Nanobody mutations against an Enterobacterales ankyrin repeat protein

Target, three ankyrin repeats from Enterobacterales: MSIILNKVKAFTNTKENRIEKLLFSNDIDLVKRVLITHPDINLNFINDEGKTALFGADYLKAEALINAGININAKDKDGNTALFFSDYMTSNLLLNKGANVNHRNNFGMTAIFRADRSKASLLIKAGARVNFKSHVDNTTALQMAYIRRDEAVMTVLIEAGADIHHNWRGYSAHAKAFMTTINERQAA

Starting nanobody, numbered sequentially rather than by an antibody scheme: EVQLVESGGGLVQTGGSLRLSCTASGSISRFDVMGWYRQVPGTQYELVAGIYGVRKTNYEDSVKGRFTISRDNAKNTLYLQMNSLKPEDTGMYYCAGFILEYMRISWGQGTQVTVSS

Folding the sequences together gives this model.
């Protein structure tokens, strides 16, 4: 109690500091204490990127914020939600608590566009569509995985029905070649 | 946040050449996709040339063979070499970069290219 309570008291005694900034801390005990001591806190408080404290939160912090009533689908300046940036466990929590798996940011992209293998599989199980064409030159999640040379994600996306025939600047030829390699590995 | 600043625009006669530069305030290597866009008065923005990752390039059909996009990560600069310029190439040219990790696009403020008859 004493160290965490003293930190909260010291912070709130400065005129220039907003108590909501403590919600962005990685110290879960501090965040929980602030939620208890300031039940009227503005959970919609945003940083310079337009992000609430839910963005980038680990599982325990996300759970505490969600239980306090934070808007799970709040958008940052680019239209992203917390689901775009969450790790696997937090992504599962967000999806179970109502995160929109198919939300498209201002670029027409969904969370699956930047997901690693395990998160991509989780998003697909939750109903993620894999063939959205972004506003960034009609690229798909498969093409973004190709650009980043992420074969693990390419495999997950192709197995989930990603379009390998979308002939965008030669990428369809590369996707076809990669699919042949996958089929050969599976036959072995 | 990485900021992008264009330079090298100007007035040029038909058949002339210009080289546009786009300098980044941070590391240009963090961009997964970069490109040059233009807005011809009264039209939507169009992608003129794109560079995807390090090596894959693409061009709008009307500029193929005349324009060359390149990136120099050591100089933190994206280039557009524009040769055999035509009056229809006139417009405001913007450098843009997309960082997938942050789900963010950065735009420059633009540089005017005017091609006279």

All structures described here, and all gains, losses and neutral effects, are computational estimates rather than measurements.

Trial 1. When introduced into the starting nanobody, the first template, V33Y+N58S+L100D+Y102N was predicted to impair binding severely. No reliable complex could be modelled. In the template, L100 of CDR3 lay against target F113, R114, M144 and R148, and N58 of CDR2 against target R169, while binder V33 and Y102 only grazed the surface. Aspartate at 100 may have been a poor substitute for that hydrophobic packing, but the four mutations could not be separated.

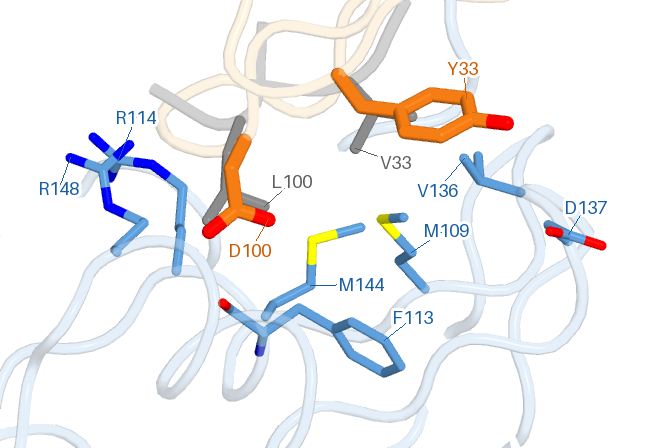
L100D and V33Y laid onto the template's pose near target F113, R114, V136, M144 and R148, with old side chains gray, new ones orange and target residues blue. In every panel, a dashed line is a polar contact in that particular model; the text goes by what most predictions agree on, which may be fewer bonds.

Trial 2. The binding prediction for L100E+M103E was a large loss, with no dependable pose. M103 in CDR3 had hydrogen-bonded through its backbone to target N80 and nestled among target F84, F85, M109, F113 and R114. Although target arginines were close to both mutated positions, the glutamates probably could not make up for the nonpolar contact given up.

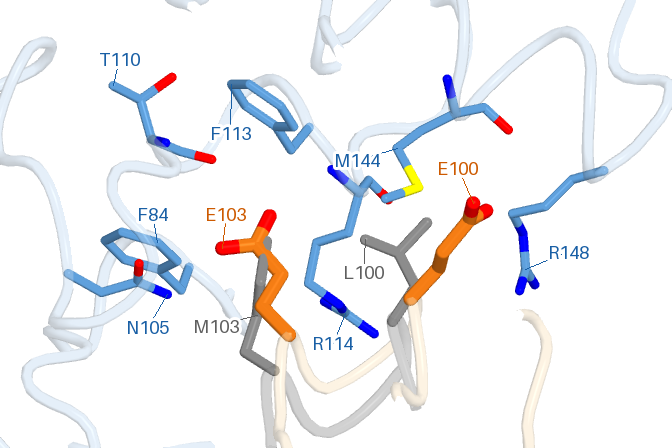
M103E and L100E laid onto the template's pose near target F84, F113, R114, M144 and R148.

Trial 3. The binder bearing F98A+L100Y+M103S+I105D was predicted to stick far less well than the template. Its placement on the target was uncertain. F98 had covered target F107, M109 and M144, and I105 had also rested on target F107. With L100 and M103 replaced too, much of the hydrophobic face of CDR3 had become small or polar, a likely reason for the loss.

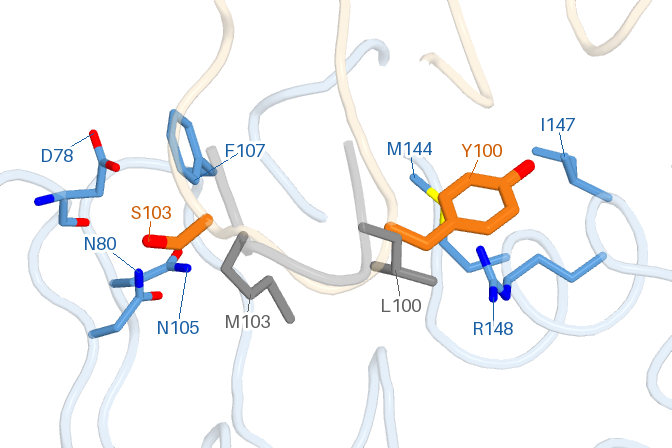
M103S and L100Y laid onto the template's pose near target N80, F107, M144 and R148.

Trial 4. The Y52K+L100W variant was compared with the template, and its predicted binding was much worse. No trustworthy pose emerged. Y52 in CDR2 had hydrogen-bonded to target D137 and leaned on target I147 and W168. Lysine could in principle pair with the aspartate but lacks the ring, and tryptophan may have been too bulky for the leucine's site. Either could have been responsible.

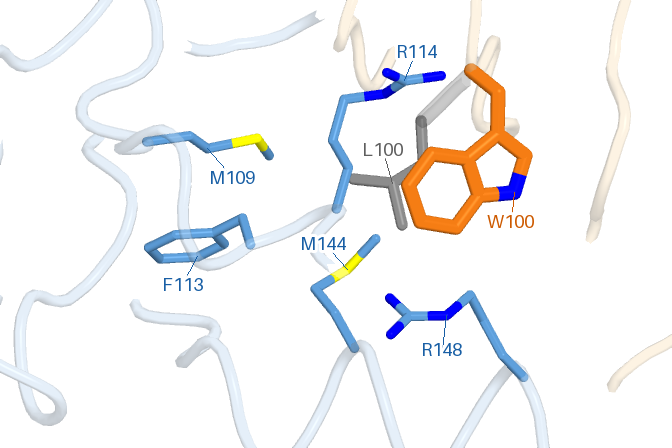
L100W with target F113, R114, M144 and R148.

Trial 5. As a result of D32F+I105E, predicted affinity decreased. The complex could not be modelled with confidence. The mutations removed the salt bridge between D32 of CDR1 and target R148, and put a charge where I105 had met the ring of target F107. This trial alone could not show which mattered more.

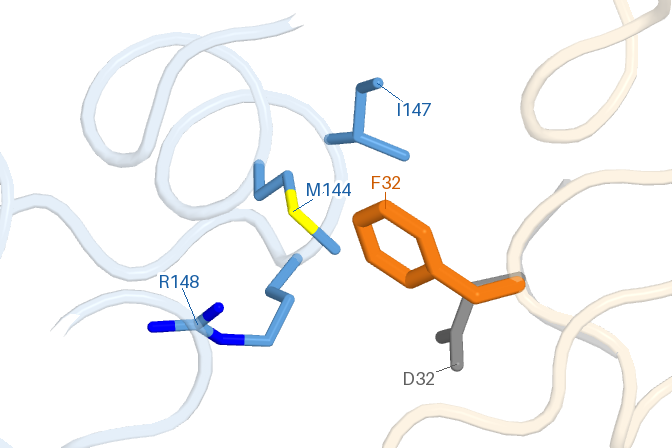
D32F with target M144, I147 and R148.

Trial 6. Introducing D32M+V33M into CDR1 was predicted to improve binding greatly. M32 gave up the salt bridge and instead lay against target M144, I147 and R148. M33 reached target V136, M144 and I147, which valine had only brushed. CDR3 contacts shifted too: L100 gained a backbone hydrogen bond to target R114 but left target F113 and M144, F98 left target F107, and R104 met target D78. Covering the nonpolar patch around target M144 and I147 appeared to be worth more than the ion pair. This variant became the template.

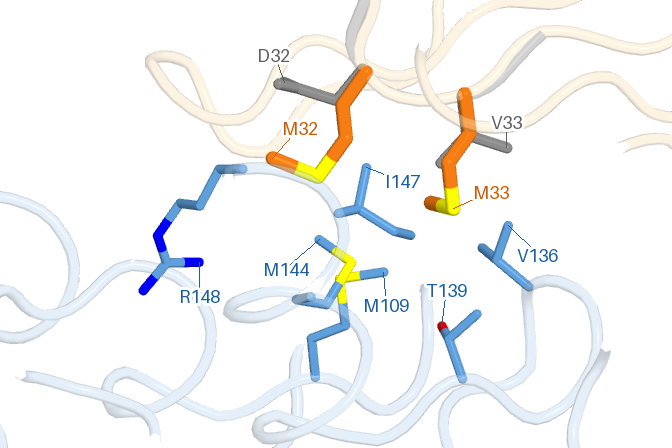
V33M and D32M with target V136, M144, I147 and R148.

Trial 7. The computed binding call for M32F was essentially no change. Phenylalanine contacted the same target residues as methionine, M144, I147 and R148, although binder L100 lost touch with target R148. Position 32 thus seemed to accept either large hydrophobic side chain. In hindsight this pointed to I105E as the trouble in trial 5, though the background differed. The template kept M32.

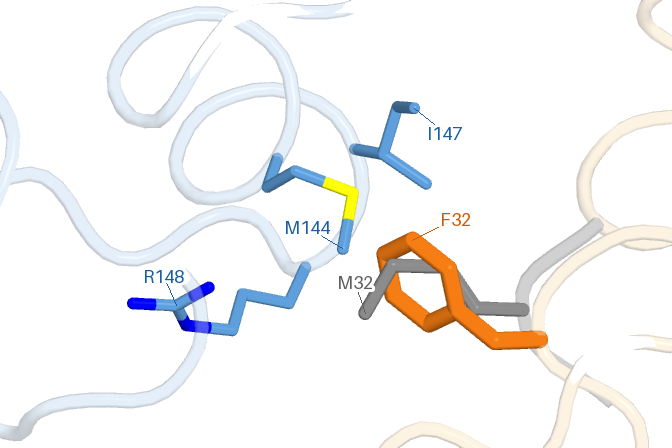
M32F with target M144, I147 and R148.

Trial 8. The binder bearing L100V+I105V was expected to stick about as well as the template. V100 kept the backbone hydrogen bond and packing with target R114 but no longer reached target R148, and V105 still met target F107. Binder M33 lost contact with target M144. Both CDR3 positions apparently tolerated a smaller aliphatic side chain, and the template was unchanged.

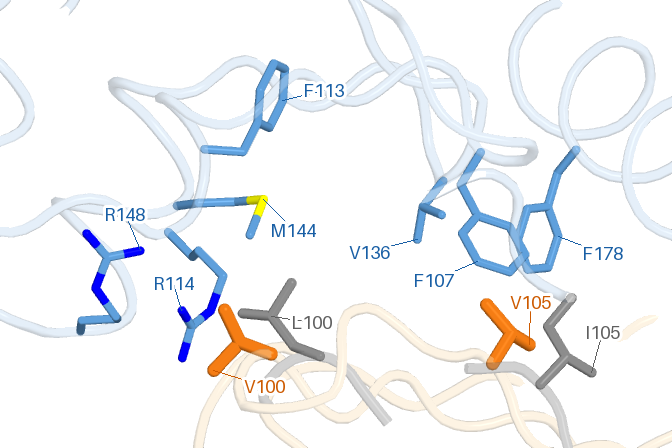
L100V and I105V with target F107, R114, M144 and R148.

Trial 9. The G53S+V54N+N58A+I105M variant was set against the template, and its predicted binding was better. In CDR2, S53 stayed at the fringe of target I147, while N54 settled against it where valine had made no lasting contact. A58 touched target W168 as well as R169, and M105 stayed on target F107. In the framework, Y37 gained a hydrogen bond to the backbone of target V136 and L47 met target W168. Binder K56 added packing with target H174, whereas M33 lost its packing. The smaller residue at 58 may have let this side of the nanobody sit closer, but no mutation was tested alone. All four were carried forward.

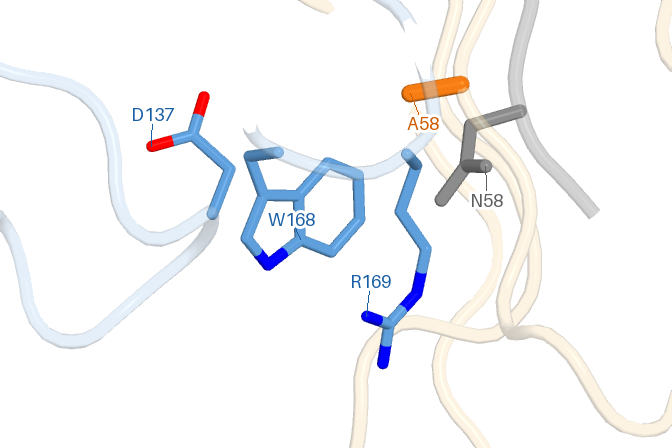
N58A with target D137, W168 and R169.

Trial 10. With Y59V, predicted affinity held. Y59, at the end of CDR2, had made a backbone hydrogen bond to target R169, which valine only skimmed. Meanwhile binder Y52 gained contact with target W168, and binder R104 with target D78. Either the hydrogen bond contributed little or these contacts offset its loss. Y59 was retained.

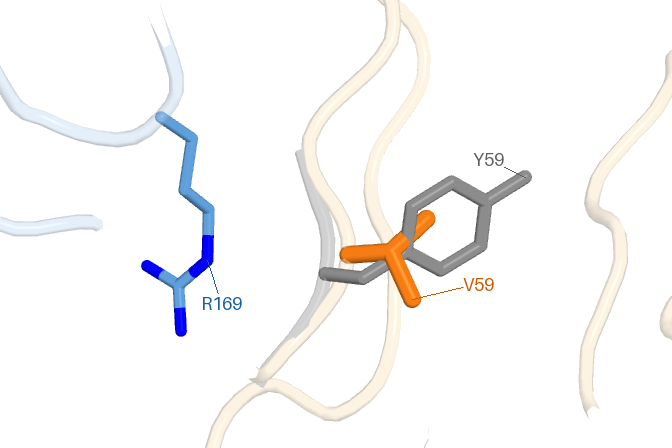
Y59V with target R169.

Trial 11. When introduced into the template, Y59K+L100I+E101I+R104T was predicted to impair binding. K59 lost the backbone hydrogen bond to target R169. I100 still lay against target R114 and R148 but lost its backbone hydrogen bond to R114, whereas I101 preserved the one made by E101. T104 traded arginine's salt bridges with target E49 and D78 for a hydrogen bond to D78. The contacts that binder Y37, L47 and K56 had gained in trial 9 also disappeared, so the cost may have been spread across the interface.

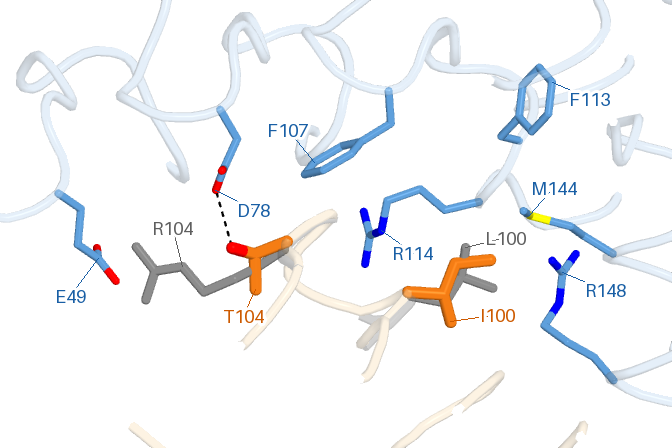
L100I and R104T with target E49, D78, R114 and R148.

Trial 12. The binding prediction for M32E+E101D was a loss. E32 remained against target R148, without forming a salt bridge, and lost target M144 and I147. D101 kept the backbone hydrogen bond to target R114 and added a salt bridge with it. Binder Y52 and L100 picked up contacts with target W168 and M144, respectively. Since these additions did not rescue the variant, the likeliest cause was the loss of hydrophobic cover at position 32, consistent with trials 6 and 7.

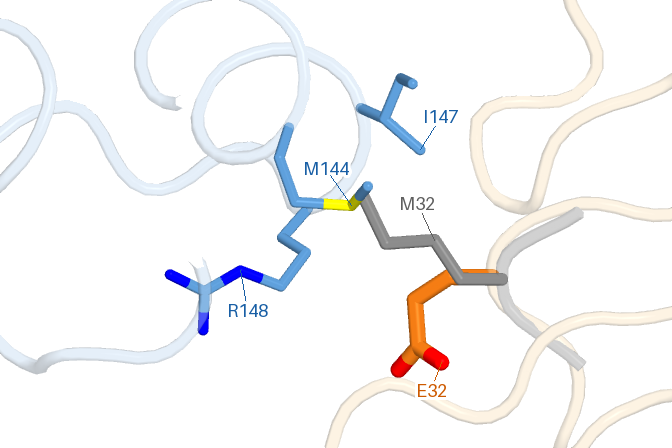
M32E with target M144, I147 and R148.

Trial 13. The binder bearing K56L was predicted to stick better than the template. In CDR2, K56 had lain against target Y171 and H174 and hydrogen-bonded to the histidine. Leucine kept only the contact with Y171, so the contacts alone did not explain the gain. Possibly a nonpolar side chain suited the tyrosine ring and avoided the cost of partly burying a charge. K56L joined the template.

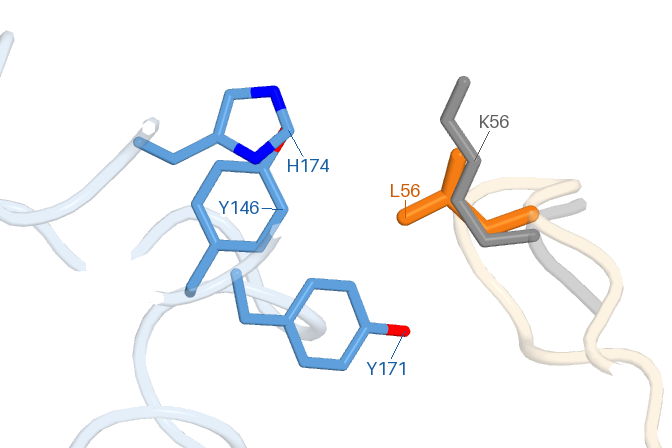
K56L with target Y146, Y171 and H174.

Trial 14. The Y52I variant was assessed against the template, and its predicted binding was worse. Isoleucine stayed on target I147 and reached target Y171, but could not make tyrosine's hydrogen bond to target D137. Binder Y37 lost its bond to the target V136 backbone, and binder N54 left target I147. New packing by M33 on target V136 and M144, and by F98 on target V136, did not compensate. This single mutation suggested that the tyrosine, probably through its hydroxyl, helped to position CDR2.

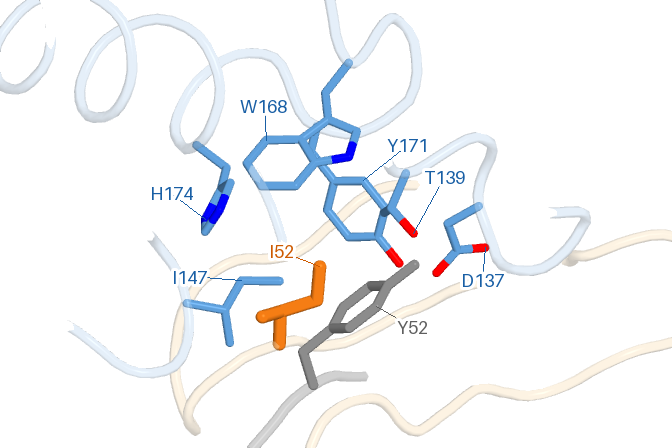
Y52I with target D137, I147, W168 and Y171.

Trial 15. As a result of S53N+Y59H+F98S+L100E, predicted affinity fell sharply. No credible pose was obtained. S53 had been marginal to the interface and Y59 had been replaceable in trial 10, so suspicion fell on CDR3. Serine could not cover target F107, M109 and M144 as F98 had, and an acid at binder position 100 again accompanied a large loss, as in trials 1 and 2.

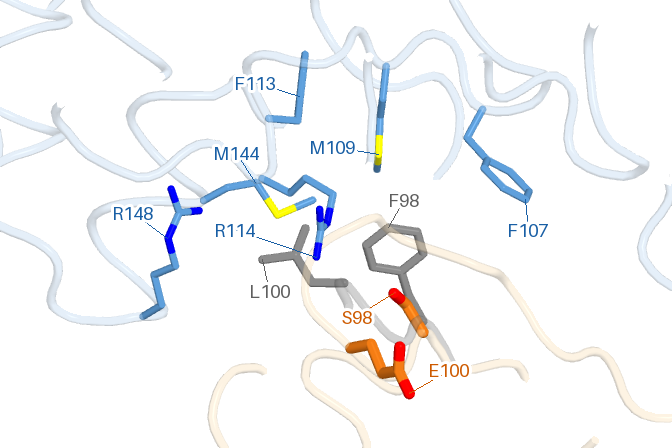
L100E and F98S laid onto the template's pose near target F107, M109, R114, M144 and R148.

Trial 16. Introducing Y102K had no appreciable effect on predicted binding. Y102 in CDR3 had only grazed target N80 and F85. Lysine did the same and also approached target E49, without forming a salt bridge. The side chain seemed too peripheral to matter much, and the template kept its tyrosine.

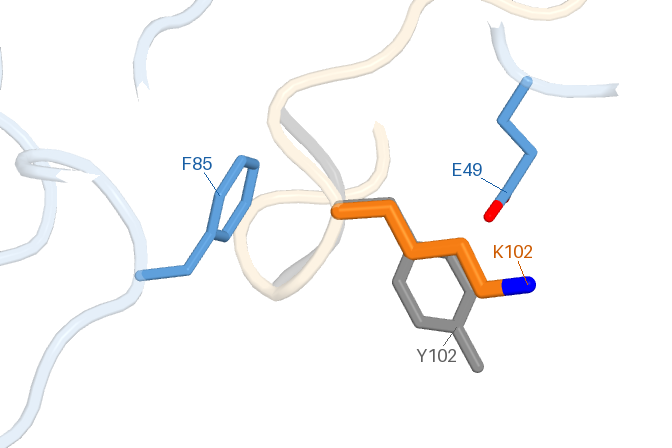
Y102K with target E49 and F85.

Trial 17. The computed binding call for L100K+Y102S was a large loss. K100 still lay along target R114 and R148, but it lost the backbone hydrogen bond to R114 and brought a positive charge close to R148. S102 was as loosely engaged with target N80 and F85 as tyrosine had been. Given the tolerance of position 102 in trial 16, repulsion at position 100 was the more probable cause.

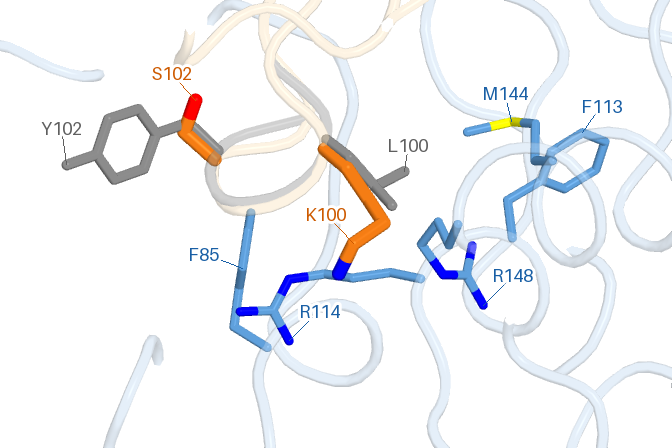
L100K and Y102S with target F85, R114 and R148.

Trial 18. The binder bearing R104H was expected to stick about as well as the template. In CDR3, R104 had formed salt bridges with target E49 and D78, but also sat near the like charge of target K51. Histidine lay against D78 and hydrogen-bonded to it, while binder A58 lost contact with target R169. Relief of the repulsion may have balanced the lost salt bridges. R104 was retained.

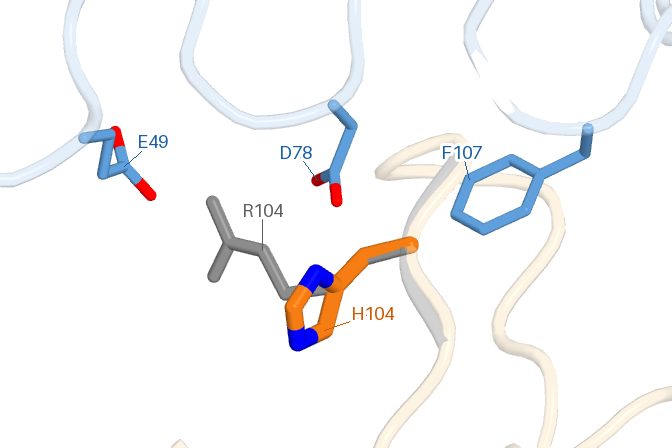
R104H with target E49, D78 and F107.

The best design was the template from trial 13, carrying D32M+V33M+G53S+V54N+K56L+N58A+I105M. Its interface was modelled with confidence, and it was predicted to bind far better than the starting nanobody.

Final sequence: EVQLVESGGGLVQTGGSLRLSCTASGSISRFMMMGWYRQVPGTQYELVAGIYSNRLTAYEDSVKGRFTISRDNAKNTLYLQMNSLKPEDTGMYYCAGFILEYMRMSWGQGTQVTVSS

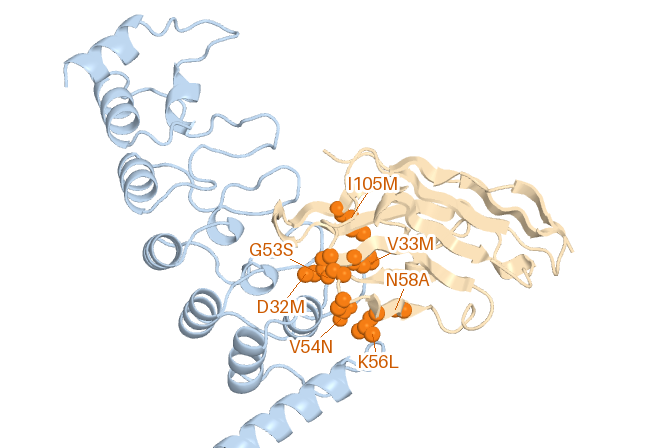
The whole final complex, with the target pale blue, the binder pale orange and side chains that differ from the start as orange spheres.

Overall, the predictions favored a hydrophobic CDR3 face, with F98 on target F107, M109 and M144, M103 among target F84, F85, M109 and R114, and a nonpolar residue at 105 on target F107. Binder position 100, beside target R114 and R148, suited leucine or valine. Variants with a charge or an aromatic ring there all did much worse, although each carried other mutations. Backbone hydrogen bonds from binder positions 100 and 101 to target R114, and from 103 to target N80, also held this loop in the final model.

In CDR1, the predictions favored methionine or phenylalanine at 32 against target M144 and R148, with methionine at 33 having arrived in the same gain. In CDR2 they favored tyrosine at 52 for target D137 and leucine at 56 for target Y171. Alanine at 58, by target W168 and R169, and asparagine at 54, on target I147, were supported only as part of a group. Binder positions 59 and 102 allowed substitution, and 104 accepted arginine or histidine facing target D78. The main things the predictions disfavored were replacing Y52, stripping hydrophobic side chains from CDR3, and putting acids at binder positions 32, 100, 103 or 105, even where a target arginine was nearby.